# A nanobody against a SpoVT-AbrB domain-containing protein

A tryptophan on one of the target's strands is the landmark of this site. Beside it lie hydrophobic side chains and a neighbouring strand bearing lysine and arginine. The target is a SpoVT-AbrB domain-containing protein from Erythrobacteraceae, possibly a single domain of it. All structures and binding outcomes here are computed, and none has been tested by experiment.

Target sequence: MANHTITASSITVHGRGSLILPFKLRLENGDQIDISARPIFFEVDGVPIREQLLPDPADPLGLILTLERTQIITLGTAPCAFVFVDERRSQEDIYEVLWAGTINRSGYVGTPDEVAG

Starting nanobody: QVQLVETGGGLVQAGGSLRLSCAASGRSSGSYAMAWFRQAPGTEREFVALIYTNGDAYYADSVKGRFVISRDNDKNMAYLQMNSLKSEDTAIYYCGAARYIFDFAIRSTRQYRYWGQGTQVTVSS

Predicted structure:
Amino acid sequence: MANHTITASSITVHGRGSLILPFKLRLENGDQIDISARPIFFEVDGVPIREQLLPDPADPLGLILTLERTQIITLGTAPCAFVFVDERRSQEDIYEVLWAGTINRSGYVGTPDEVAG
Amino acid sequence: QVQLVETGGGLVQAGGSLRLSCAASGRSSGSYAMAWFRQAPGTEREFVALIYTNGDAYYADSVKGRFVISRDNDKNMAYLQMNSLKSEDTAIYYCGAARYIFDFAIRSTRQYRYWGQGTQVTVSS
Repeated sequence: MANHTITASSITVHGRGSLILPFKLRLENGDQIDISARPIFFEVDGVPIREQLLPDPADPLGLILTLERTQIITLGTAPCAFVFVDERRSQEDIYEVLWAGTINRSGYVGTPDEVAG
Repeated sequence: QVQLVETGGGLVQAGGSLRLSCAASGRSSGSYAMAWFRQAPGTEREFVALIYTNGDAYYADSVKGRFVISRDNDKNMAYLQMNSLKSEDTAIYYCGAARYIFDFAIRSTRQYRYWGQGTQVTVSS
């Protein structure tokens, strides 16, 4: 049911629906770390998107990013830079970038048939 | 302070097999999750497979069923058994190592702190 494609350096959102991304952190041995209380933010350069990841109701150790349709439609087909930033130490002016890349919409602004996949 | 060295690359006919090895060495001997990426000319490094120290493994869709990642924790070795090779598998294969991985970002090279020099795999048609 993915309405998005993720590569090593990019997120492509197909169509105009919401983007919902579970966000989990694992150690080298596969064990999941509890990040549910971490202030992790998703930001996109050049558009009005800055979202705090919220606790995932399906995963007590994880977070979830939700971008609503009204935010998704601000994305164009041209790539914009994004970051996921851990702001635990922002009072010390320390911002830890966890992942960065580009995000774009695949040009779907049309009917539901264009977002089926 | 971890060094990664890939070996096992070479020229092979389509349909053939190769086994790549990645040796990790260095003073900071903590275990690492190990991954293989590959890069064809004119492309970005592409995720191939990841293995955690507990043996859990993840694969790119393009290699599932053909490639098998494994590891020997006692020797700090990771292996990539590549079967049923196709011409599109031609690339430089890089080994990467990480202590922490965000799940949906396993394909991001930024997740991997250490990298080897790469080993060339060429699949002739």

Numbering runs sequentially along each chain and follows no antibody scheme. In the starting model, the nanobody's CDR3 loop makes backbone hydrogen bonds with target Lys24, Arg26 and Glu28, then folds against that tryptophan, Trp99. CDR2 meets the target around Arg26 to Gly30. Every change is made in the nanobody, on the best design so far.

## Round 1: D103E

With D103E, predicted binding goes up. In CDR3, Glu103 does what the aspartate did: it hydrogen-bonds backbone to backbone with target Lys24, lies against Lys24 and Arg26, and forms a salt bridge with the latter. Elsewhere, binder Arg110 and Gln111 settle against target Ser9 and Trp99 respectively, while binder Glu44 loses its hydrogen bond to Ser9. The longer acid may let the loop sit more comfortably without giving up its charge pair. The change is carried forward.

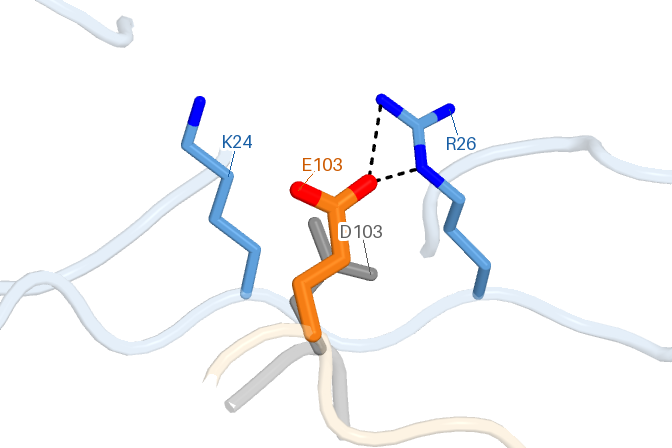
D103E beside target Lys24 and Arg26, with the old side chain in gray, the new in orange and target residues in blue. Each close-up shows one of several predicted models, with close polar atoms joined by dashes; the description keeps to bonds found in a majority of the models.

## Round 2: Y52G

After Y52G, affinity will probably fall sharply. Tyr52 in CDR2 spreads its ring over target Arg26 through Gly30, and with glycine no reliable complex emerges. Losing that broad surface is the likely cause, though added backbone flexibility may contribute. Tyr52 stays.

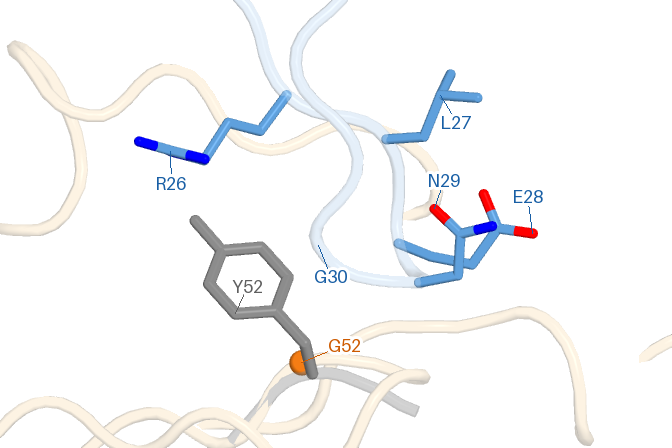
Y52G laid onto the earlier pose, near target Arg26 to Gly30.

## Round 3: Y52K

Following Y52K, the target is predicted to be bound far less well than by the best design so far. Again the model finds no convincing arrangement. Lysine could in principle pair with target Glu28, but a flexible chain seems a poor substitute for a flat ring. The change is dropped.

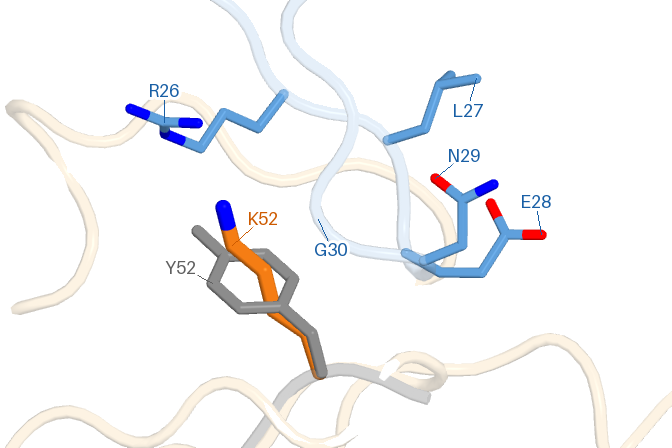
Y52K superimposed on the earlier pose, beside target Arg26 to Gly30.

## Round 4: Y52D, Y100D, I101H and R110G

There is reason to expect that these changes make binding much weaker. They remove the Tyr52 ring, the contact of CDR3 Tyr100 with target Leu27, and the reach of binder Arg110 to target Ser9, Trp99 and Ala100. They also alter Ile101, whose backbone pairs with target Arg26. No dependable complex results, and the set is discarded. Losing Tyr52 might suffice, but the effects cannot be separated.

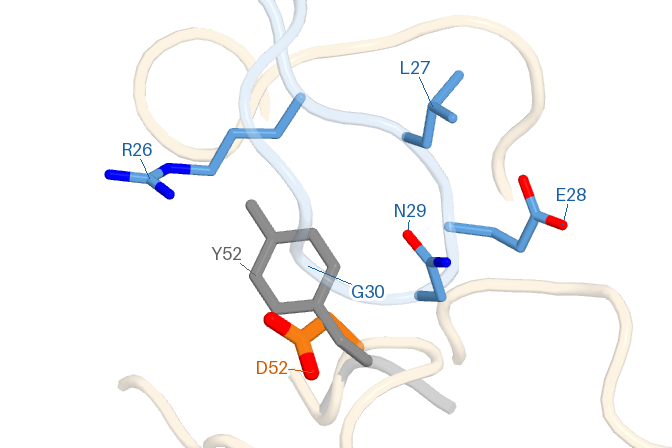
Y52D placed on the earlier pose, with target Arg26 to Gly30.

## Round 5: T53S

With T53S, computed binding stays about the same. Serine at this CDR2 position keeps the backbone hydrogen bond to target Glu28 but gives up threonine's packing against it, so the methyl group appears dispensable. Thr53 remains for now.

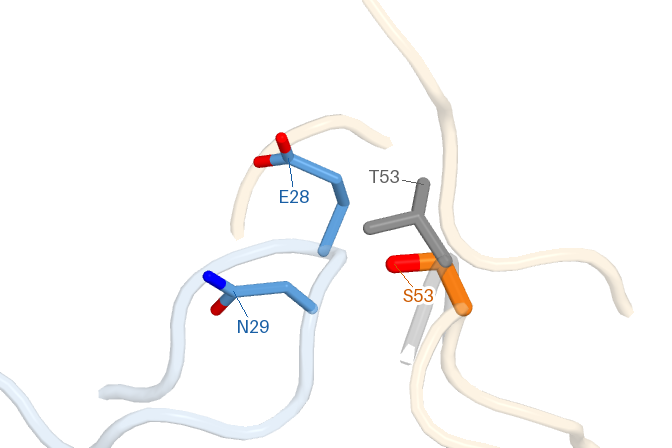
T53S next to target Glu28 and Asn29.

## Round 6: Y32F, A33R, Y52F and F104T

Given these changes, affinity will probably drop steeply. In CDR1, Tyr32 only grazes target Glu28, while Ala33 sits against it and may leave little room for arginine. Y52F removes a hydroxyl in CDR2, and F104T takes a CDR3 ring away from target Ile6, Leu21, Phe23, Phe84 and Trp99. The variant cannot be placed with confidence and is set aside. Whether phenylalanine alone would serve at position 52 remains open.

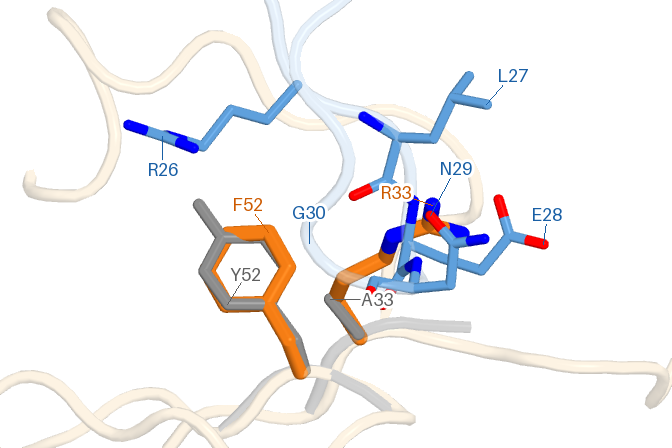
Y52F and A33R laid onto the earlier pose, near target Arg26 to Gly30.

## Round 7: I101M

Following I101M, the target should be held less well than by the best design so far, according to the model. The backbone bond from this CDR3 position to target Arg26 survives. Binder Glu103 gains a salt bridge to target Lys24 but stops packing on Arg26, and binder Arg110 no longer rests on target Ser9 and Trp99. Branched isoleucine may brace the strand better than methionine, and it is retained.

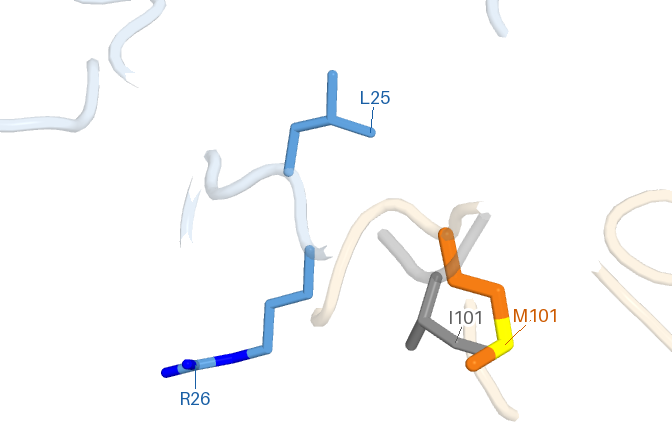
I101M alongside target Leu25 and Arg26.

## Round 8: Q111N

Q111N can be expected to weaken binding. Gln111, late in CDR3, leans on target Trp99, whereas asparagine, one carbon shorter, makes no lasting contact. Binder Ser108 and Arg110 also lose packing on target Ala8 and Ser9 respectively, although binder Glu44 regains its bond to Ser9. Reach seems to matter here, and glutamine stays.

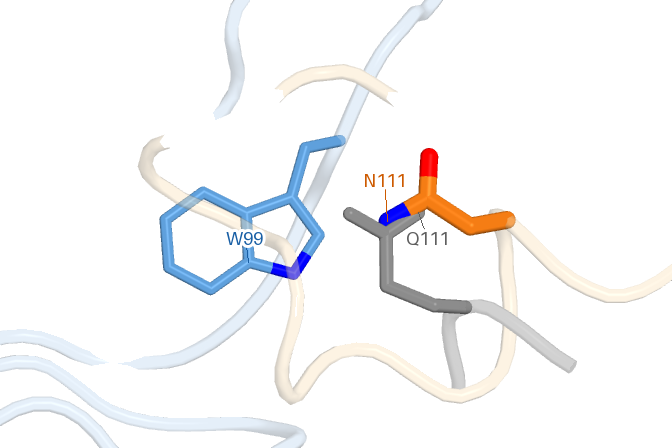
Q111N near target Trp99.

## Round 9: A105N

With A105N, predicted binding goes down. Both side chains touch target Trp99 from CDR3, but with asparagine, binder Phe104 loses target Ile6 and binder Arg110 loses its packing on target Ser9 and Trp99. Binder Thr53 gains a hydrogen bond to the target's Glu28 backbone. The larger, polar group probably disturbs a snug fit, and alanine is kept.

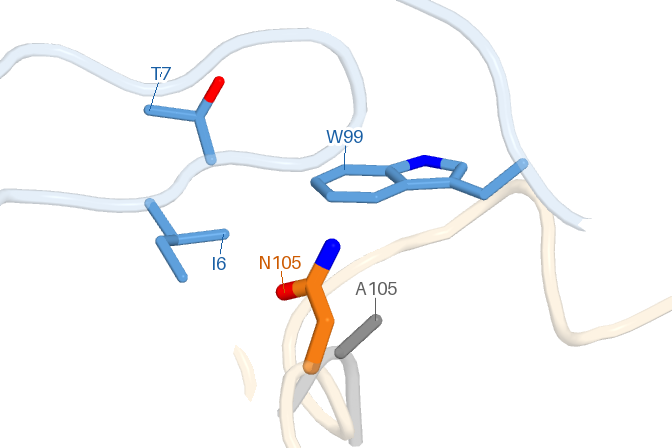
A105N with target Ile6, Thr7 and Trp99.

## Round 10: R110L

After R110L, affinity will probably decrease. Arg110 in CDR3 lies against target Ser9 and Trp99 and hydrogen-bonds to the Ala100 backbone. Leucine cannot make that bond and only brushes Trp99 and Ala100, while binder Gln111 slips off the tryptophan. The position seems to suit a polar group, so leucine is not adopted.

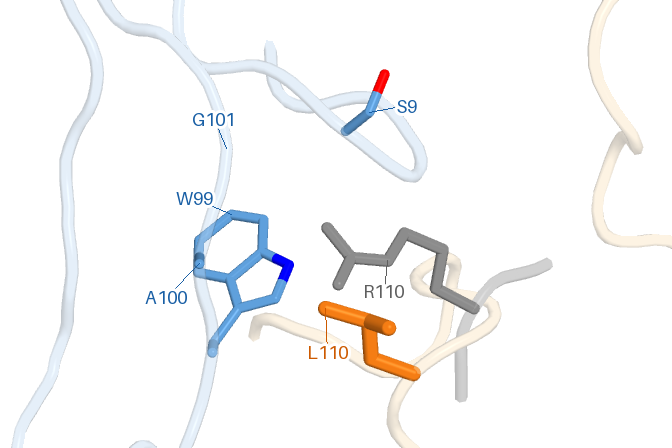
R110L beside target Ser9, Trp99, Ala100 and Gly101.

## Round 11: A33D, R99H, F102M and E103Y

Following these changes, the target is predicted to be bound much more weakly than by the best design so far. A33D puts an acid beside target Glu28, whose backbone pairs with binder Arg99. F102M removes a ring from target Phe23, Leu25, Leu98 and Trp99, and E103Y forfeits the acid that pairs with target Arg26. No credible complex is found, and any of these could be responsible. None is kept.

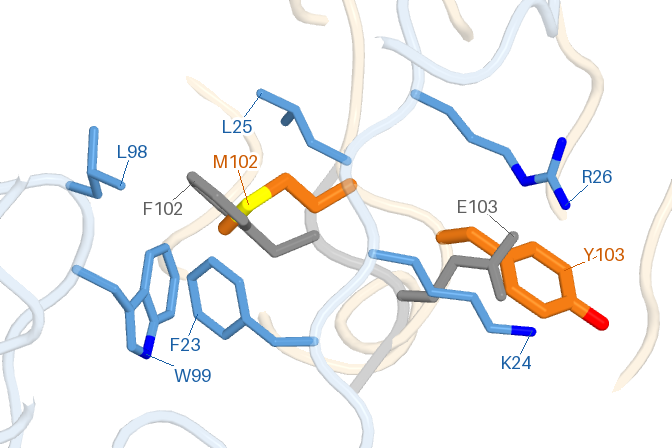
F102M and E103Y overlaid on the earlier pose, with target Phe23 to Arg26, Leu98 and Trp99.

## Round 12: N54K

There is reason to expect weaker binding from N54K. Lysine in CDR2 still touches target Asn29 but trades asparagine's hydrogen bond to its backbone for a salt bridge with target Asp31. Farther off, binder Ser108 gains a hydrogen bond to target Trp99, while binder Arg110 and Gln111 lose packing there. An exposed charge pair may be too little compensation. Asn54 stays.

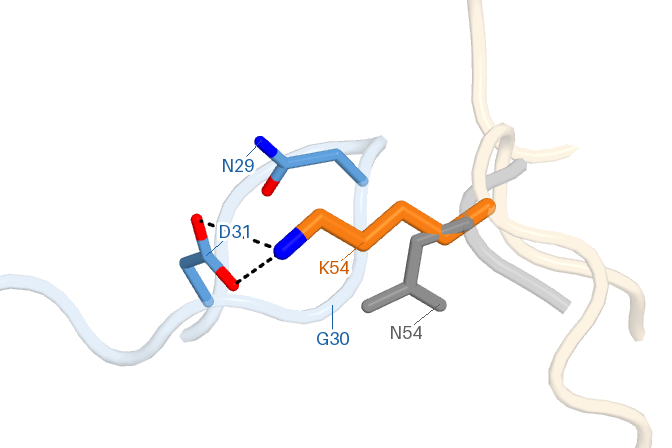
N54K near target Asn29, Gly30 and Asp31.

## Round 13: S31E, Y32F, T53V and A98L

With this set, computed binding falls a long way. Ser31 and Tyr32 in CDR1 and Ala98 in CDR3 only skim target Glu28, while Thr53 in CDR2 pairs with its backbone. Added charge or bulk around that glutamate could explain why no trustworthy complex forms, but no single change is isolated. The set is dropped.

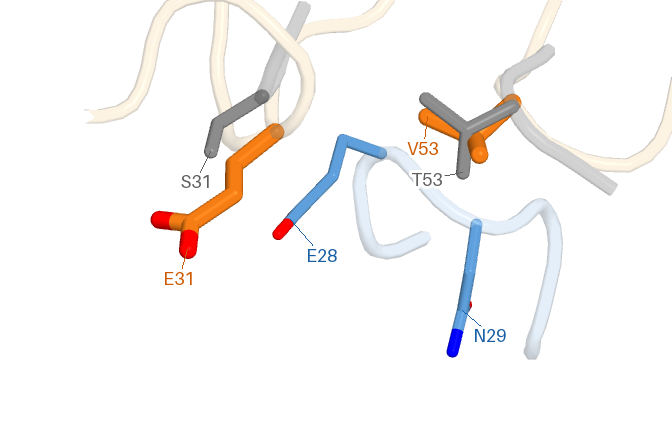
T53V and S31E with target Glu28 and Asn29.

## Round 14: S31H, A33R, Y100K and R110D

Given these changes, affinity will probably be far lower. Two enlarge CDR1 side chains beside target Glu28, Y100K replaces the ring on target Leu27, and R110D reverses the charge next to target Trp99. The binding arrangement becomes uncertain, so the causes cannot be untangled. None is carried forward.

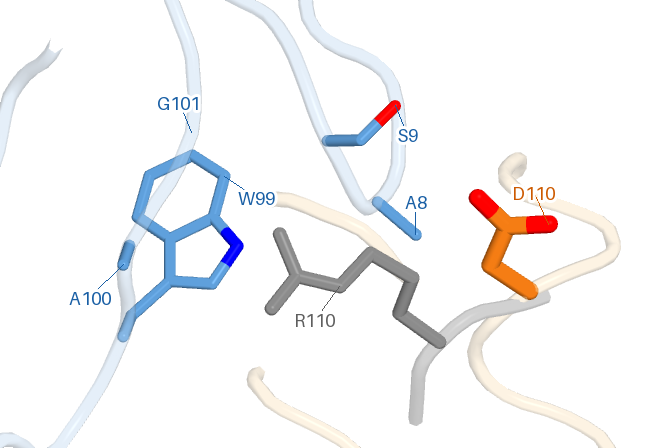
R110D with target Ala8, Ser9, Trp99, Ala100 and Gly101.

## Round 15: F102G

Following F102G, the target is predicted to be held far less well than by the best design so far. Phe102 in CDR3 fills the space among target Phe23, Leu25, Leu98 and Trp99, and without it no reliable complex emerges. Glycine presumably leaves this hydrophobic patch uncovered and loosens the strand. Phe102 is retained.

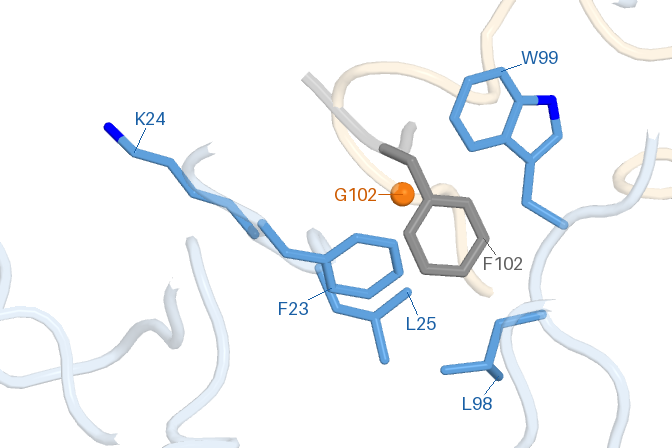
F102G laid onto the earlier pose, among target Phe23, Lys24, Leu25, Leu98 and Trp99.

## Round 16: S28T, T53S, D56S and R110N

These changes are expected to make binding stronger. Positions 28 in CDR1 and 56 in CDR2 make no steady contact before or after, and Ser53, neutral when tried alone, keeps its backbone bond to target Glu28. Asn110 rests on target Trp99 without arginine's contacts to Ser9 and Ala100. The contacts do not explain the gain, and no single change can be credited. All four are carried forward.

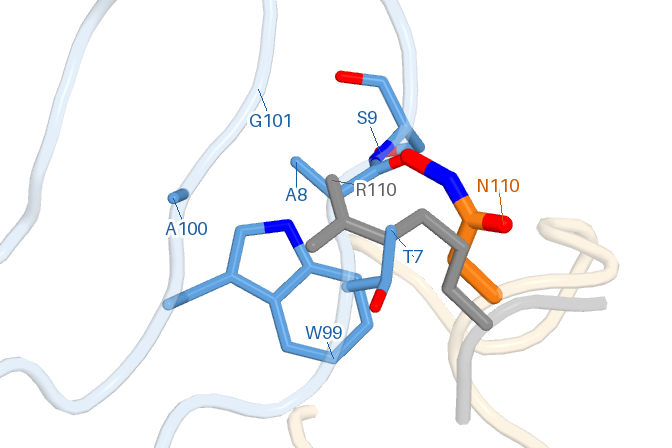
R110N beside target Thr7 to Ser9 and Trp99 to Gly101.

## Round 17: S108M

With S108M, predicted binding rises. Ser108 in CDR3 only skims target Ala8, Ser9 and Trp99, whereas methionine packs against Ile6, Ala8, Ser10 and Trp99. Binder Thr109 now pairs its backbone with target Ala8, and framework Glu44 touches Ala8 and hydrogen-bonds to target Ser9. The long, pliable side chain appears to fill a gap and draw this edge closed. It is kept.

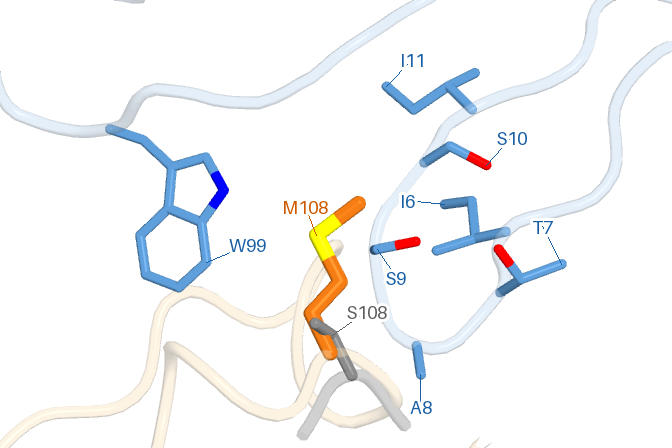
S108M among target Ile6 to Ile11 and Trp99.

## Round 18: Q111G

After Q111G, affinity will probably decrease. Glycine loses glutamine's contact with target Trp99. Binder Phe102 also leaves the tryptophan and binder Glu44 lets go of target Ala8 and Ser9, though binder Met108 gains target Thr7. As with asparagine, a shorter residue seems unable to support this corner. Gln111 stays.

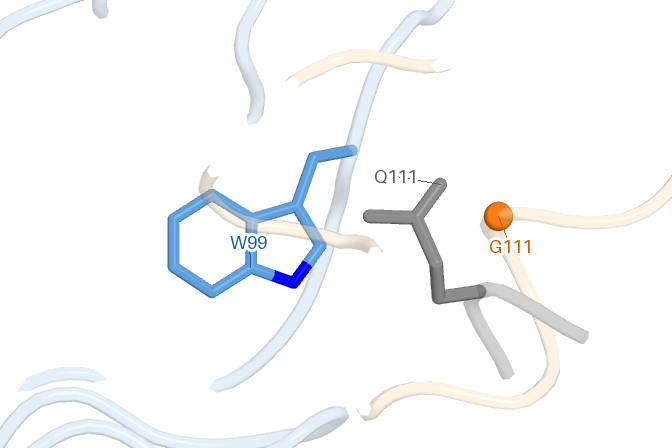
Q111G near target Trp99.

## The resulting design

The best design overall comes from round 17 and carries S28T, T53S, D56S, D103E, S108M and R110N. Its interface is modelled with confidence, and it is predicted to bind far better than the starting nanobody.

Final sequence: QVQLVETGGGLVQAGGSLRLSCAASGRTSGSYAMAWFRQAPGTEREFVALIYSNGSAYYADSVKGRFVISRDNDKNMAYLQMNSLKSEDTAIYYCGAARYIFEFAIRMTNQYRYWGQGTQVTVSS

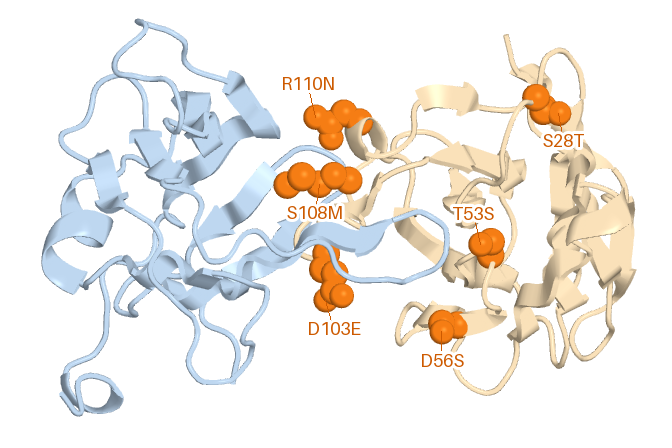
The final complex, with the target in pale blue, the binder in pale orange and side chains that differ from the start as orange spheres.

## What this target wants from a binder

The predictions favor a CDR3 that pairs its backbone with target Lys24, Arg26 and Glu28 while covering the hydrophobic surface around Trp99. On the binder, that means branched Ile101, aromatic Phe102 and glutamate at 103 to meet target Arg26. The rings of binder Tyr100 and Phe104 also lie in the interface, though neither is tested alone.

Around the tryptophan, the models prefer a small residue at binder position 105, methionine at 108 and the reach of glutamine at 111. Position 110 appears to suit a polar side chain, and Asn110 hydrogen-bonds to the backbone of target Ala100 in the final model. In CDR2, they favor Tyr52, serine or threonine at 53, and Asn54.

The predictions argue against stripping the rings from binder positions 52 or 102, shortening 111, putting leucine at 110, or trading the hydrogen bond of Asn54 for a salt bridge. Crowding target Glu28 also looks risky, although that evidence comes only from combined changes.